# Interface edits in a nanobody designed against NUDT7

The target was the peroxisomal coenzyme A diphosphatase NUDT7 from Strongyloididae.

Target sequence: MEDYEKDKQFLDMSFKPYLVNEKKTNLVNLKKVNASKAASILILLQYKDGDWHVLLTVRSVHLRRHPGEVAFPGGMVDKEDLNDPVKTALREGIEEIGLEINKIDIIGQLPWVRTRYNIIIHPIIGIIKENLILRLNKDEVSQYFTCPLSIFLKNDIYTTFNFNNFQFHSFQYKEYNIYGITAWILIKIAMIIYNKKPQFNLIKF

Starting nanobody, numbered sequentially rather than by an antibody scheme: EVQLVESGGGLVQAGGSLRLSCVASGIDFGGSYLAWYRQPPGNERDWVATIEGDSTRYADSVKGRFTVSRDNAKNTLYLQMNSLEPEDTATYYCWDWYDFIWGQGTLVTVSS

Modelled complex:
């Protein structure tokens, strides 16, 4: 309880310079940025075992897009979200992992990111205040895990690989290969929280 | 290496205008997510405006008064500030989200 308030204050302070302060919940205008679709992701953080941890999922192998890939909870914007990227992130968290939204607090929204498939992602930062009991939707998510955030600044499990003339960051954490846009976002989150540069060179996006 | 250099700050009377510039080197300016932030004296850095592609967004406190734009040929980001108020007094920074780089800042002082 005391530790939670200190942890939340730390995240509030750490992210404040980077948050987008939009009172209105308007999504980016896709036509103005020449993008095909918008999505939100939910970046859930918890301080435990002496380090910050992030909650990640493994996508179901039966999905059309990115089967078996490590990802944040999240998904595409739907009409019911009322153009609120936070609502999108929370709805997808409930649907995918049975998220109990009363057990997290929202820190804020980071600048959106354009993927190589011309999809706009709205990253939503949250903090876990009570241990979660998750219920996976096995049609969408096969597993979840947490991992130390600090590993995304270190080079001991880091590599790069090339695919279709693109180079990607990649991290091998236990049996999980974390790469691509997910890895790229995790590196930025770690840089913010630890106020450090990574031990490797950033790949230009 | 990426560098961002702000200029155009100074002292201006309330109701006046200033145009800030941020010259970038070492980035693909057309593909960048660029923003202006400001740090009022004694306060934390706050978001002001963002441009990516042709899309612009503004903090509520500056909507209708400030305009962000860019000139890709000159690798320059602009912030046109009109109808300035004393509350706009701050050091203004430009920022590149993708390269995670801040400029050194340029001071704007709005006298009443």
């Amino acid at each position: 309880m005391e530790d939670y308030e200190k942890d939340k204050q730390f995240l509030d302070m750490s992210f404040k310079p980077y948050l987008v302060n939009e009172k209105k919940t308007n999504l980016v205008n896709l036509k103005k940025v020449n993008a095909s679709k918008a999505a939100s992701i939910l970046i859930l953080l918890q301080y435990k075992d002496g380090d910050w941890h992030v909650l990640l999922t493994v996508r179901s192998v039966h999905l059309r897009r990115h089967p078996g890939e490590v990802a944040f909870p999240g998904g595409m914007v739907d009409k019911e979200d009322l153009n609120d990227p936070v609502k999108t992130a929370l709805r997808e968290g409930i649907e995918e992992i049975g998220l109990e939204i009363n057990k997290i607090d929202i820190i804020g929204q980071l600048p959106w990111v354009r993927t190589r498939y011309n999809i706009i992602i709205h990253p939503i930062i949250g903090i876990i205040k009570e241990n979660l009991i998750l219920r996976l939707n096995k049609d969408e998510v096969s597993q979840y895990f947490t991992c130390p955030l600090s590993i995304f600044l270190k080079n001991d499990i880091y590599t790069t690989f090339n695919f279709n003339n693109f180079q990607f960051h990649s991290f091998q954490y236990k049996e999980y290969n974390i790469y691509g846009i997910t890895a790229w976002i995790l590196i930025k989150i770690a840089m913010i929280i630890y106020n450090k540069k990574p031990q490797f060179n950033l790949i230009k996006f | 290496e990426v560098q961002l250099v702000e200029s155009g700050g100074g002292l201006v009377q309330a109701g006046g205008s200033l145009r800030l510039s941020c010259v970038a080197s070492g980035i693909d300016f057309g593909g960048s997510y660029l923003a202006w932030y400001r740090q009022p004296p004694g306060n934390e850095r706050d978001w002001v405006a963002t441009i990516e592609g042709d899309s612009t967004r503004y903090a509520d406190s500056v909507k209708g008064r400030f305009t962000v734009s860019r000139d890709n040929a000159k690798n320059t980001l602009y912030l046109q500030m009109n109808s300035l108020e004393p509350e706009d007094t701050a050091t203004y920074y430009c920022w590149d989200w993708y390269d995670f780089i801040w400029g050194q800042g340029t001071l704007v002082t709005v006298s009443s």

All structures and binding outcomes described here were computed, and none was measured.

## CDR1 and CDR3 around target P111

The first variant combined Y33->F, W97->F and D99->R. In the starting design, the initial baseline, binder Y33 lay against target P111 and W112, binder W97 against target L110, P111, V113 and K188, and binder D99 grazed target K188 and L202. When assessed, the variant was predicted to underperform the baseline. No reliable pose emerged, so the contacts could not explain the loss.

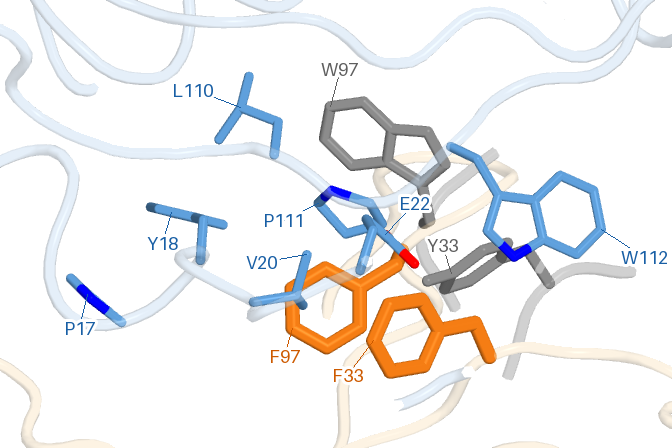
W97->F and Y33->F near target Y18, P111 and W112, with old side chains in gray, new ones in orange and target residues in blue. These views use one predicted model apiece and draw its polar contacts as dashes; the text follows the consensus of the predictions, so the two can differ.

The next variant made three CDR3 edits, W95->V, W97->M and D99->Q. Binder W95 had rested on target Y18 and P111, next to the patch covered by binder W97. The combination was predicted to be unfavorable for binding. Its placement was uncertain, though removing two broad indole rings may have left too little surface to cover this largely hydrophobic region.

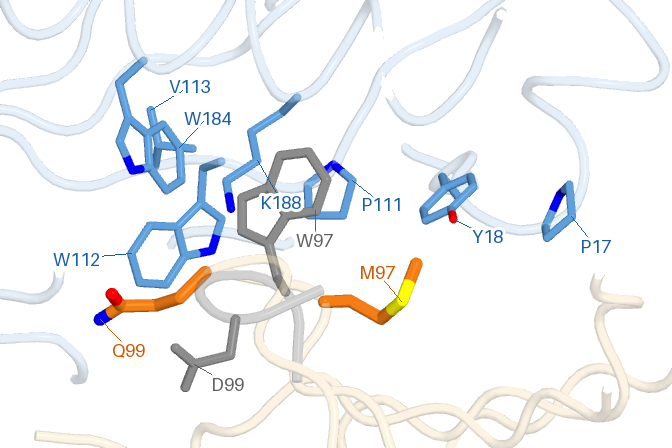
W97->M and D99->Q beside target Y18, P111, V113 and K188.

Y33->W was then paired with Y98->R. Binder Y33 had met target P111 and W112, while binder Y98 touched target V113, hydrogen-bonded to the backbone of target R114 and bonded through its own backbone to target K188. In this binder, the pair reduced predicted binding. No dependable pose was obtained. Crowding by the larger ring or a positive charge near target K188 and R114 could have been responsible.

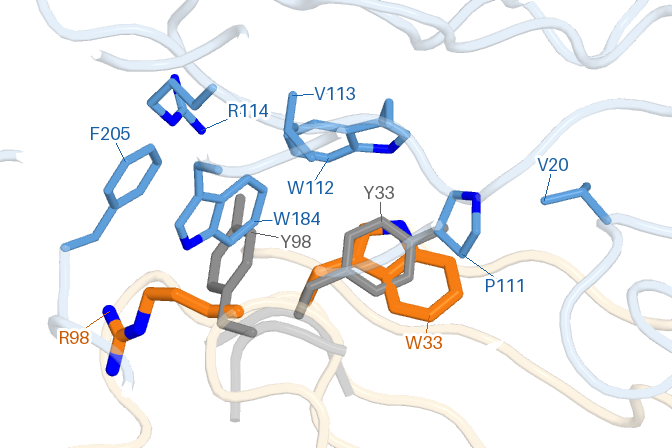
Y98->R and Y33->W among target P111, W112, V113 and R114.

## CDR2 and the base of CDR3

The single edit R57->S shortened a CDR2 side chain that only brushed target V28. In terms of predicted binding, it left the binder on par with the baseline, and it was not retained. The serine found no lasting contact. Binder G26, Y37 and W97 lost contacts with target K204, P17 and P111, respectively, at no evident cost. The arginine apparently contributed little in this pose.

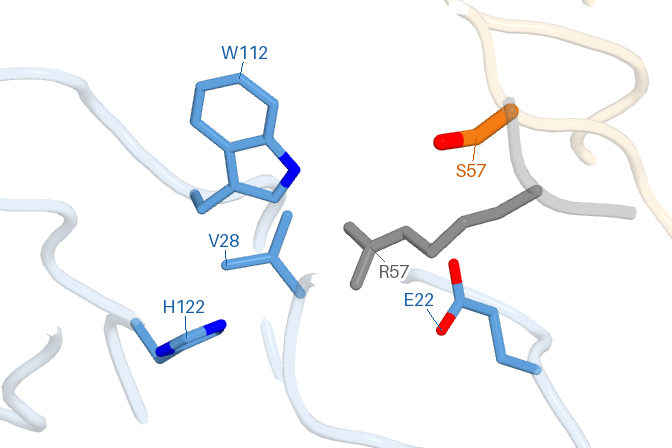
R57->S with target E22, V28, W112 and H122.

W95->D placed a small acidic residue where the binder's indole had met target Y18 and P111. On assessment, this variant was predicted to outperform the baseline, and it became the new one. Binder D95 hydrogen-bonded to target Y18, and the nanobody shifted. Target Y18 also gained packing from binder Y33 and a hydrogen bond from binder Y37, while framework W47 of the binder reached target K16 and binder E52 left target W112. The gain probably reflected this reseating around the target tyrosine more than a need for negative charge.

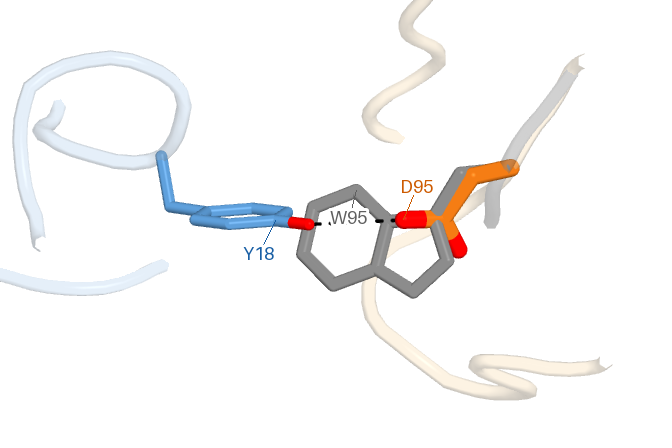
W95->D beside target Y18, with the old binder laid onto the new pose.

## The loops around target Y18 and K188

With D95 in place, the binder received G31->L, Y33->F and F100->W. Binder G31 had no persistent contact. Binder Y33 lay on target Y18 and P111 and hydrogen-bonded to the backbone of target L19, and binder F100 sat among target Y18, K188, M191 and I192. The set was predicted to be favorable for binding, and all three edits were carried forward.

Binder L31 now reached target K32, binder F33 kept the ring contacts without the hydrogen bond, and binder W100 lay on target Y18, K188 and M191. The hydrogen bonds from binder D95 to target Y18 and from the binder Y98 backbone to target K188 also disappeared. Added nonpolar surface may have outweighed these losses, although no edit could be credited alone.

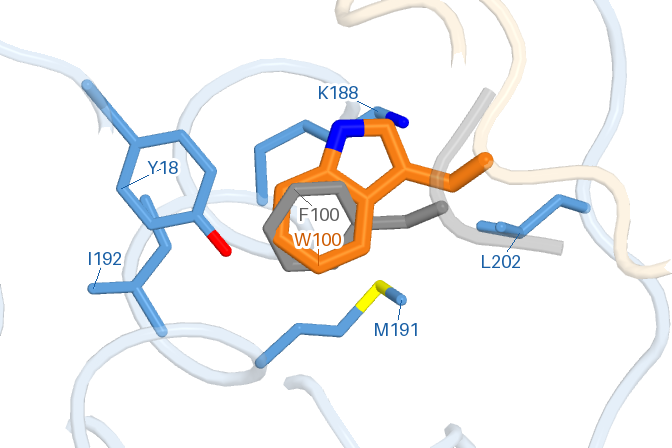
F100->W among target Y18, K188, M191, I192 and L202.

Y98->V and D99->E followed. In the baseline, binder Y98 lay against target W112 and V113 and hydrogen-bonded to the backbone of the former, while binder D99 formed a salt bridge with target K204. In this binder, the edits lowered computed binding. Binder V98 only skimmed target W112 and W184, and binder E99 scarcely reached target K204, although binder W102 gained contact with target M191. Valine was probably too short to replace the ring, and keeping the negative charge did not preserve the salt bridge.

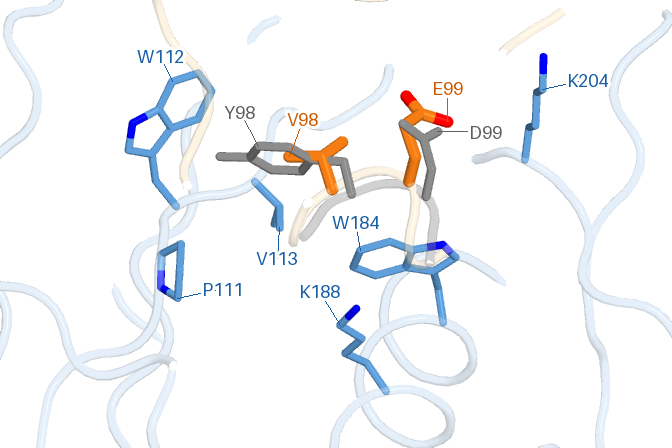
Y98->V and D99->E near target W112, V113, W184 and K204.

Another variant combined R57->I, W97->F and W100->L. Binder R57 by now hydrogen-bonded to the target backbone at K16, P17 and L19. Binder W97 contacted target Y18, L110, P111 and I192 and bonded through its backbone to target K188, and binder W100 covered target Y18, K188 and M191. In terms of binding the target, the variant was expected to be far inferior to the baseline. It could not be placed with confidence, plausibly because it gave up the arginine's hydrogen bonds and much of its aromatic surface at once.

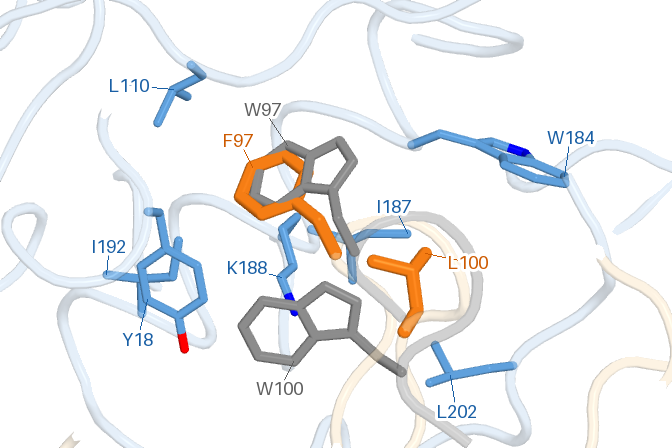
W97->F and W100->L near target Y18, L110, K188 and I192.

D95->W, a return to the starting residue, was made together with Y98->H. Binder D95 no longer had a stable partner, and binder Y98 still lay on target W112 and V113. Once assessed, the variant was predicted to outperform the baseline by a wide margin, and it took over that role.

Binder W95 rested on target Y18, and binder H98 kept contact with target W112 while its backbone bonded to target K188. Binder W97 gained target V113 and a hydrogen bond to the target W112 backbone, but left target I192. Binder Y37 and W102 lost packing against target Y18 and K197, respectively. Histidine may have let the loop settle more closely, with tryptophan filling space the aspartate no longer used. Since the opposite edit at position 95 had helped earlier, either its preference depended on the surroundings or histidine supplied the gain.

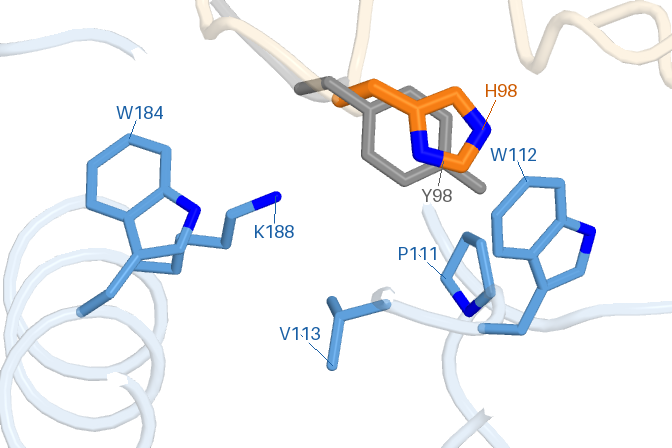
Y98->H beside target W112, V113, W184 and K188.

From this baseline came L31->M, W97->I and W100->A. Binder L31 had touched target K32 and V33, binder W97 spanned target Y18, L110, P111, V113 and K188, and binder W100 lay among target Y18, K188, M191, I192 and L202. The edits were modelled as strongly unfavorable for binding, and no trustworthy pose remained. Loss of both indoles seemed a likelier cause than the conservative change in CDR1.

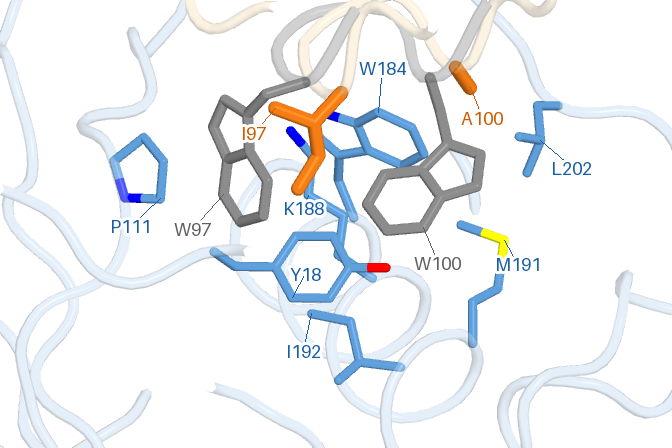
W97->I and W100->A near target Y18, P111, K188 and M191, with the variant laid onto the earlier design's pose.

R57->S was next combined with W97->F. Binder R57 lay along target K16 and held the target backbone at K16, P17 and L19, while binder W97 supplemented its broad packing with a hydrogen bond to the target W112 backbone. In this binder, the pair weakened predicted binding.

Binder S57 merely grazed target N21. Binder F97 kept target Y18 and P111 and its backbone bond to target K188, but lost target L110, V113 and W112. Binder H98 also left target W112, while binder F33 gained target L19. Phenylalanine lacks the indole's reach and its NH donor, which may account for part of the loss. The serine edit, neutral earlier, may also have become costly now that the arginine had partners.

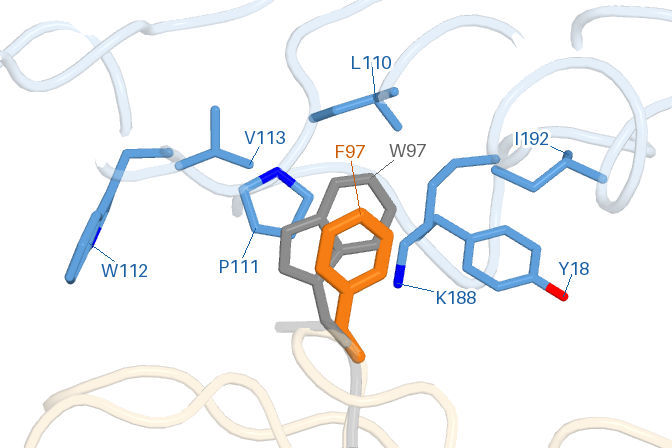
W97->F among target Y18, L110, P111, W112 and V113.

## CDR3 and the rim of the site

D99->R alone reversed the charge of a binder residue lying against target K204. In terms of predicted binding, this made the binder inferior to the baseline. The arginine lay on target F205 instead, binder H98 lost its backbone bond to target K188, and binder W100 lost target Y18. Repulsion from the nearby target lysines may have disturbed the loop on both sides of the edit.

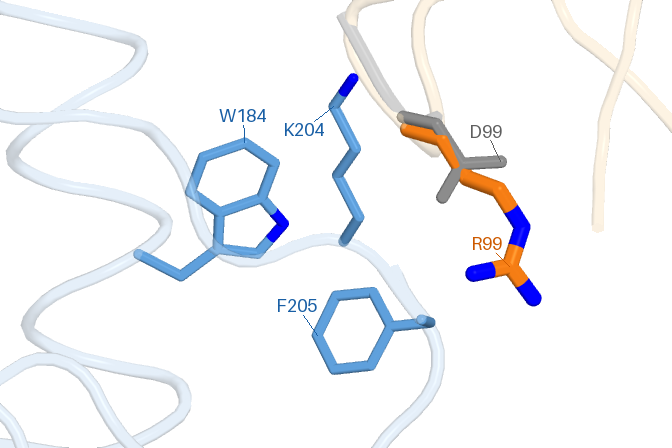
D99->R with target W184, K204 and F205.

A further variant carried L31->H, S55->A and W100->G. Binder L31 had met target K32 and V33, binder S55 lightly touched target N21, and binder W100 occupied the site between target Y18 and M191. When assessed, the variant was predicted to fall far short of the baseline. It yielded no reliable pose. Glycine would both vacate the tryptophan's site and loosen the loop, making it the most plausible cause, though it was not tested separately.

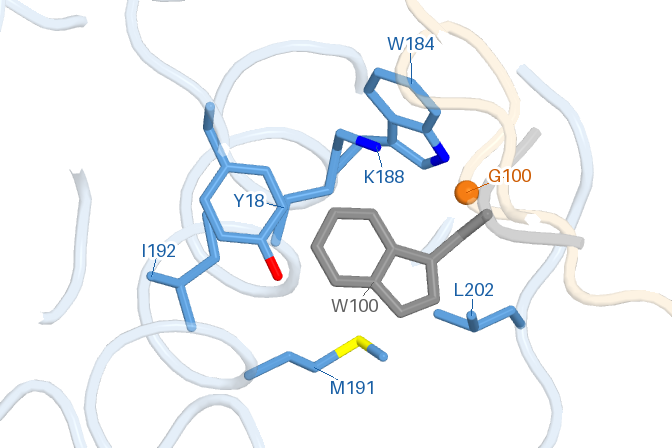
W100->G among target Y18, K188, M191, I192 and L202.

E52->K and H98->N altered binder residues that had rested on target V20 and W112, respectively, the histidine also bonding through its backbone to target K188. The pair was computed to be highly unfavorable for binding. With no convincing pose, the reason remained open. Lysine reversed a charge in the loop that already carried binder R57, and asparagine removed the ring that had met target W112.

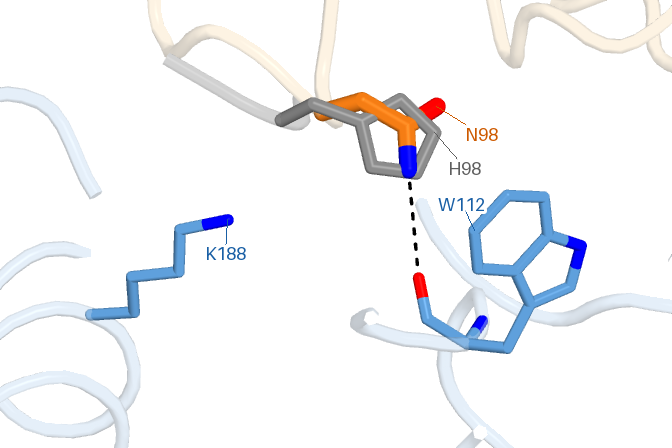
H98->N beside target W112 and K188.

E52->Y was combined with W100->Q. Binder E52 had touched target V20, and binder W100 had contacted target Y18, K188, M191, I192 and L202. In this binder, the edits sharply reduced predicted binding.

Binder Y52 lay on target V20, E22 and L27 and hydrogen-bonded to target E22 and W112, and binder F33 also reached target V20. Binder Q100 met target W184 and hydrogen-bonded to target K188, but abandoned the tryptophan's other partners. Binder R57 lost its bond to target L19, and binder W97 lost target V113 and its backbone bond to target K188. The new contacts apparently could not compensate for a poorly filled hydrophobic site.

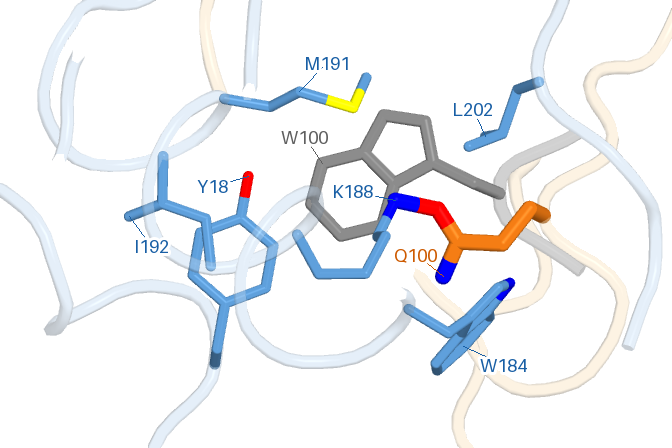
W100->Q near target Y18, W184, K188 and M191.

## The assembled interface

The best design overall was the variant produced by D95->W and Y98->H. It differed from the start by G31->L, Y33->F, Y98->H and F100->W, was predicted to bind far better, and had a confidently modelled interface.

Final sequence: EVQLVESGGGLVQAGGSLRLSCVASGIDFGLSFLAWYRQPPGNERDWVATIEGDSTRYADSVKGRFTVSRDNAKNTLYLQMNSLEPEDTATYYCWDWHDWIWGQGTLVTVSS

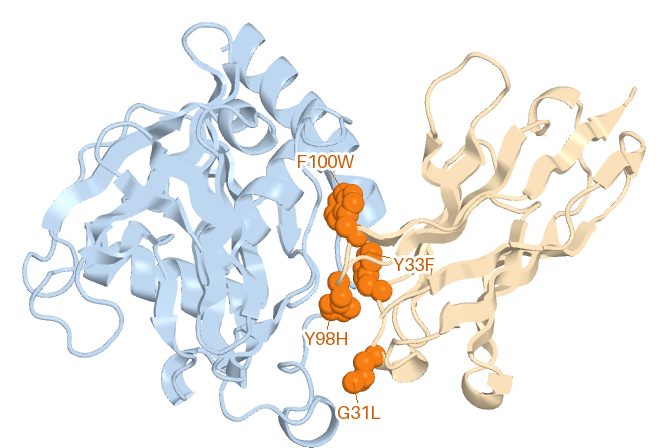
The whole final complex, with the target in pale blue, the binder in pale orange and side chains that differ from the start as orange spheres.

The predictions favored large aromatic residues in CDR3, with binder W97 across target L110, P111 and V113 and binder W100 against target K188, M191, I192 and L202. Both also met target Y18, which was further enclosed by binder F33, W95 and a hydrogen bond from Y37. Binder position 95 appeared to depend on context, since aspartate and tryptophan each featured in a predicted gain.

Around this core, the favored binder had a compact ring at 98 against target W112, aspartate at 99 beside target K204 and leucine at 31 against target K32 and V33. In CDR2, binder R57 and T50 hydrogen-bonded to the target backbone around P17, and binder E52 rested on target V20.

The predictions disfavored every variant that replaced binder W97 or W100 with a smaller residue, changed E52, or put arginine, valine or asparagine at 98, although those edits always came with others. The one penalty shown in isolation was for arginine at binder position 99, which argued against placing positive charge beside the target's lysines.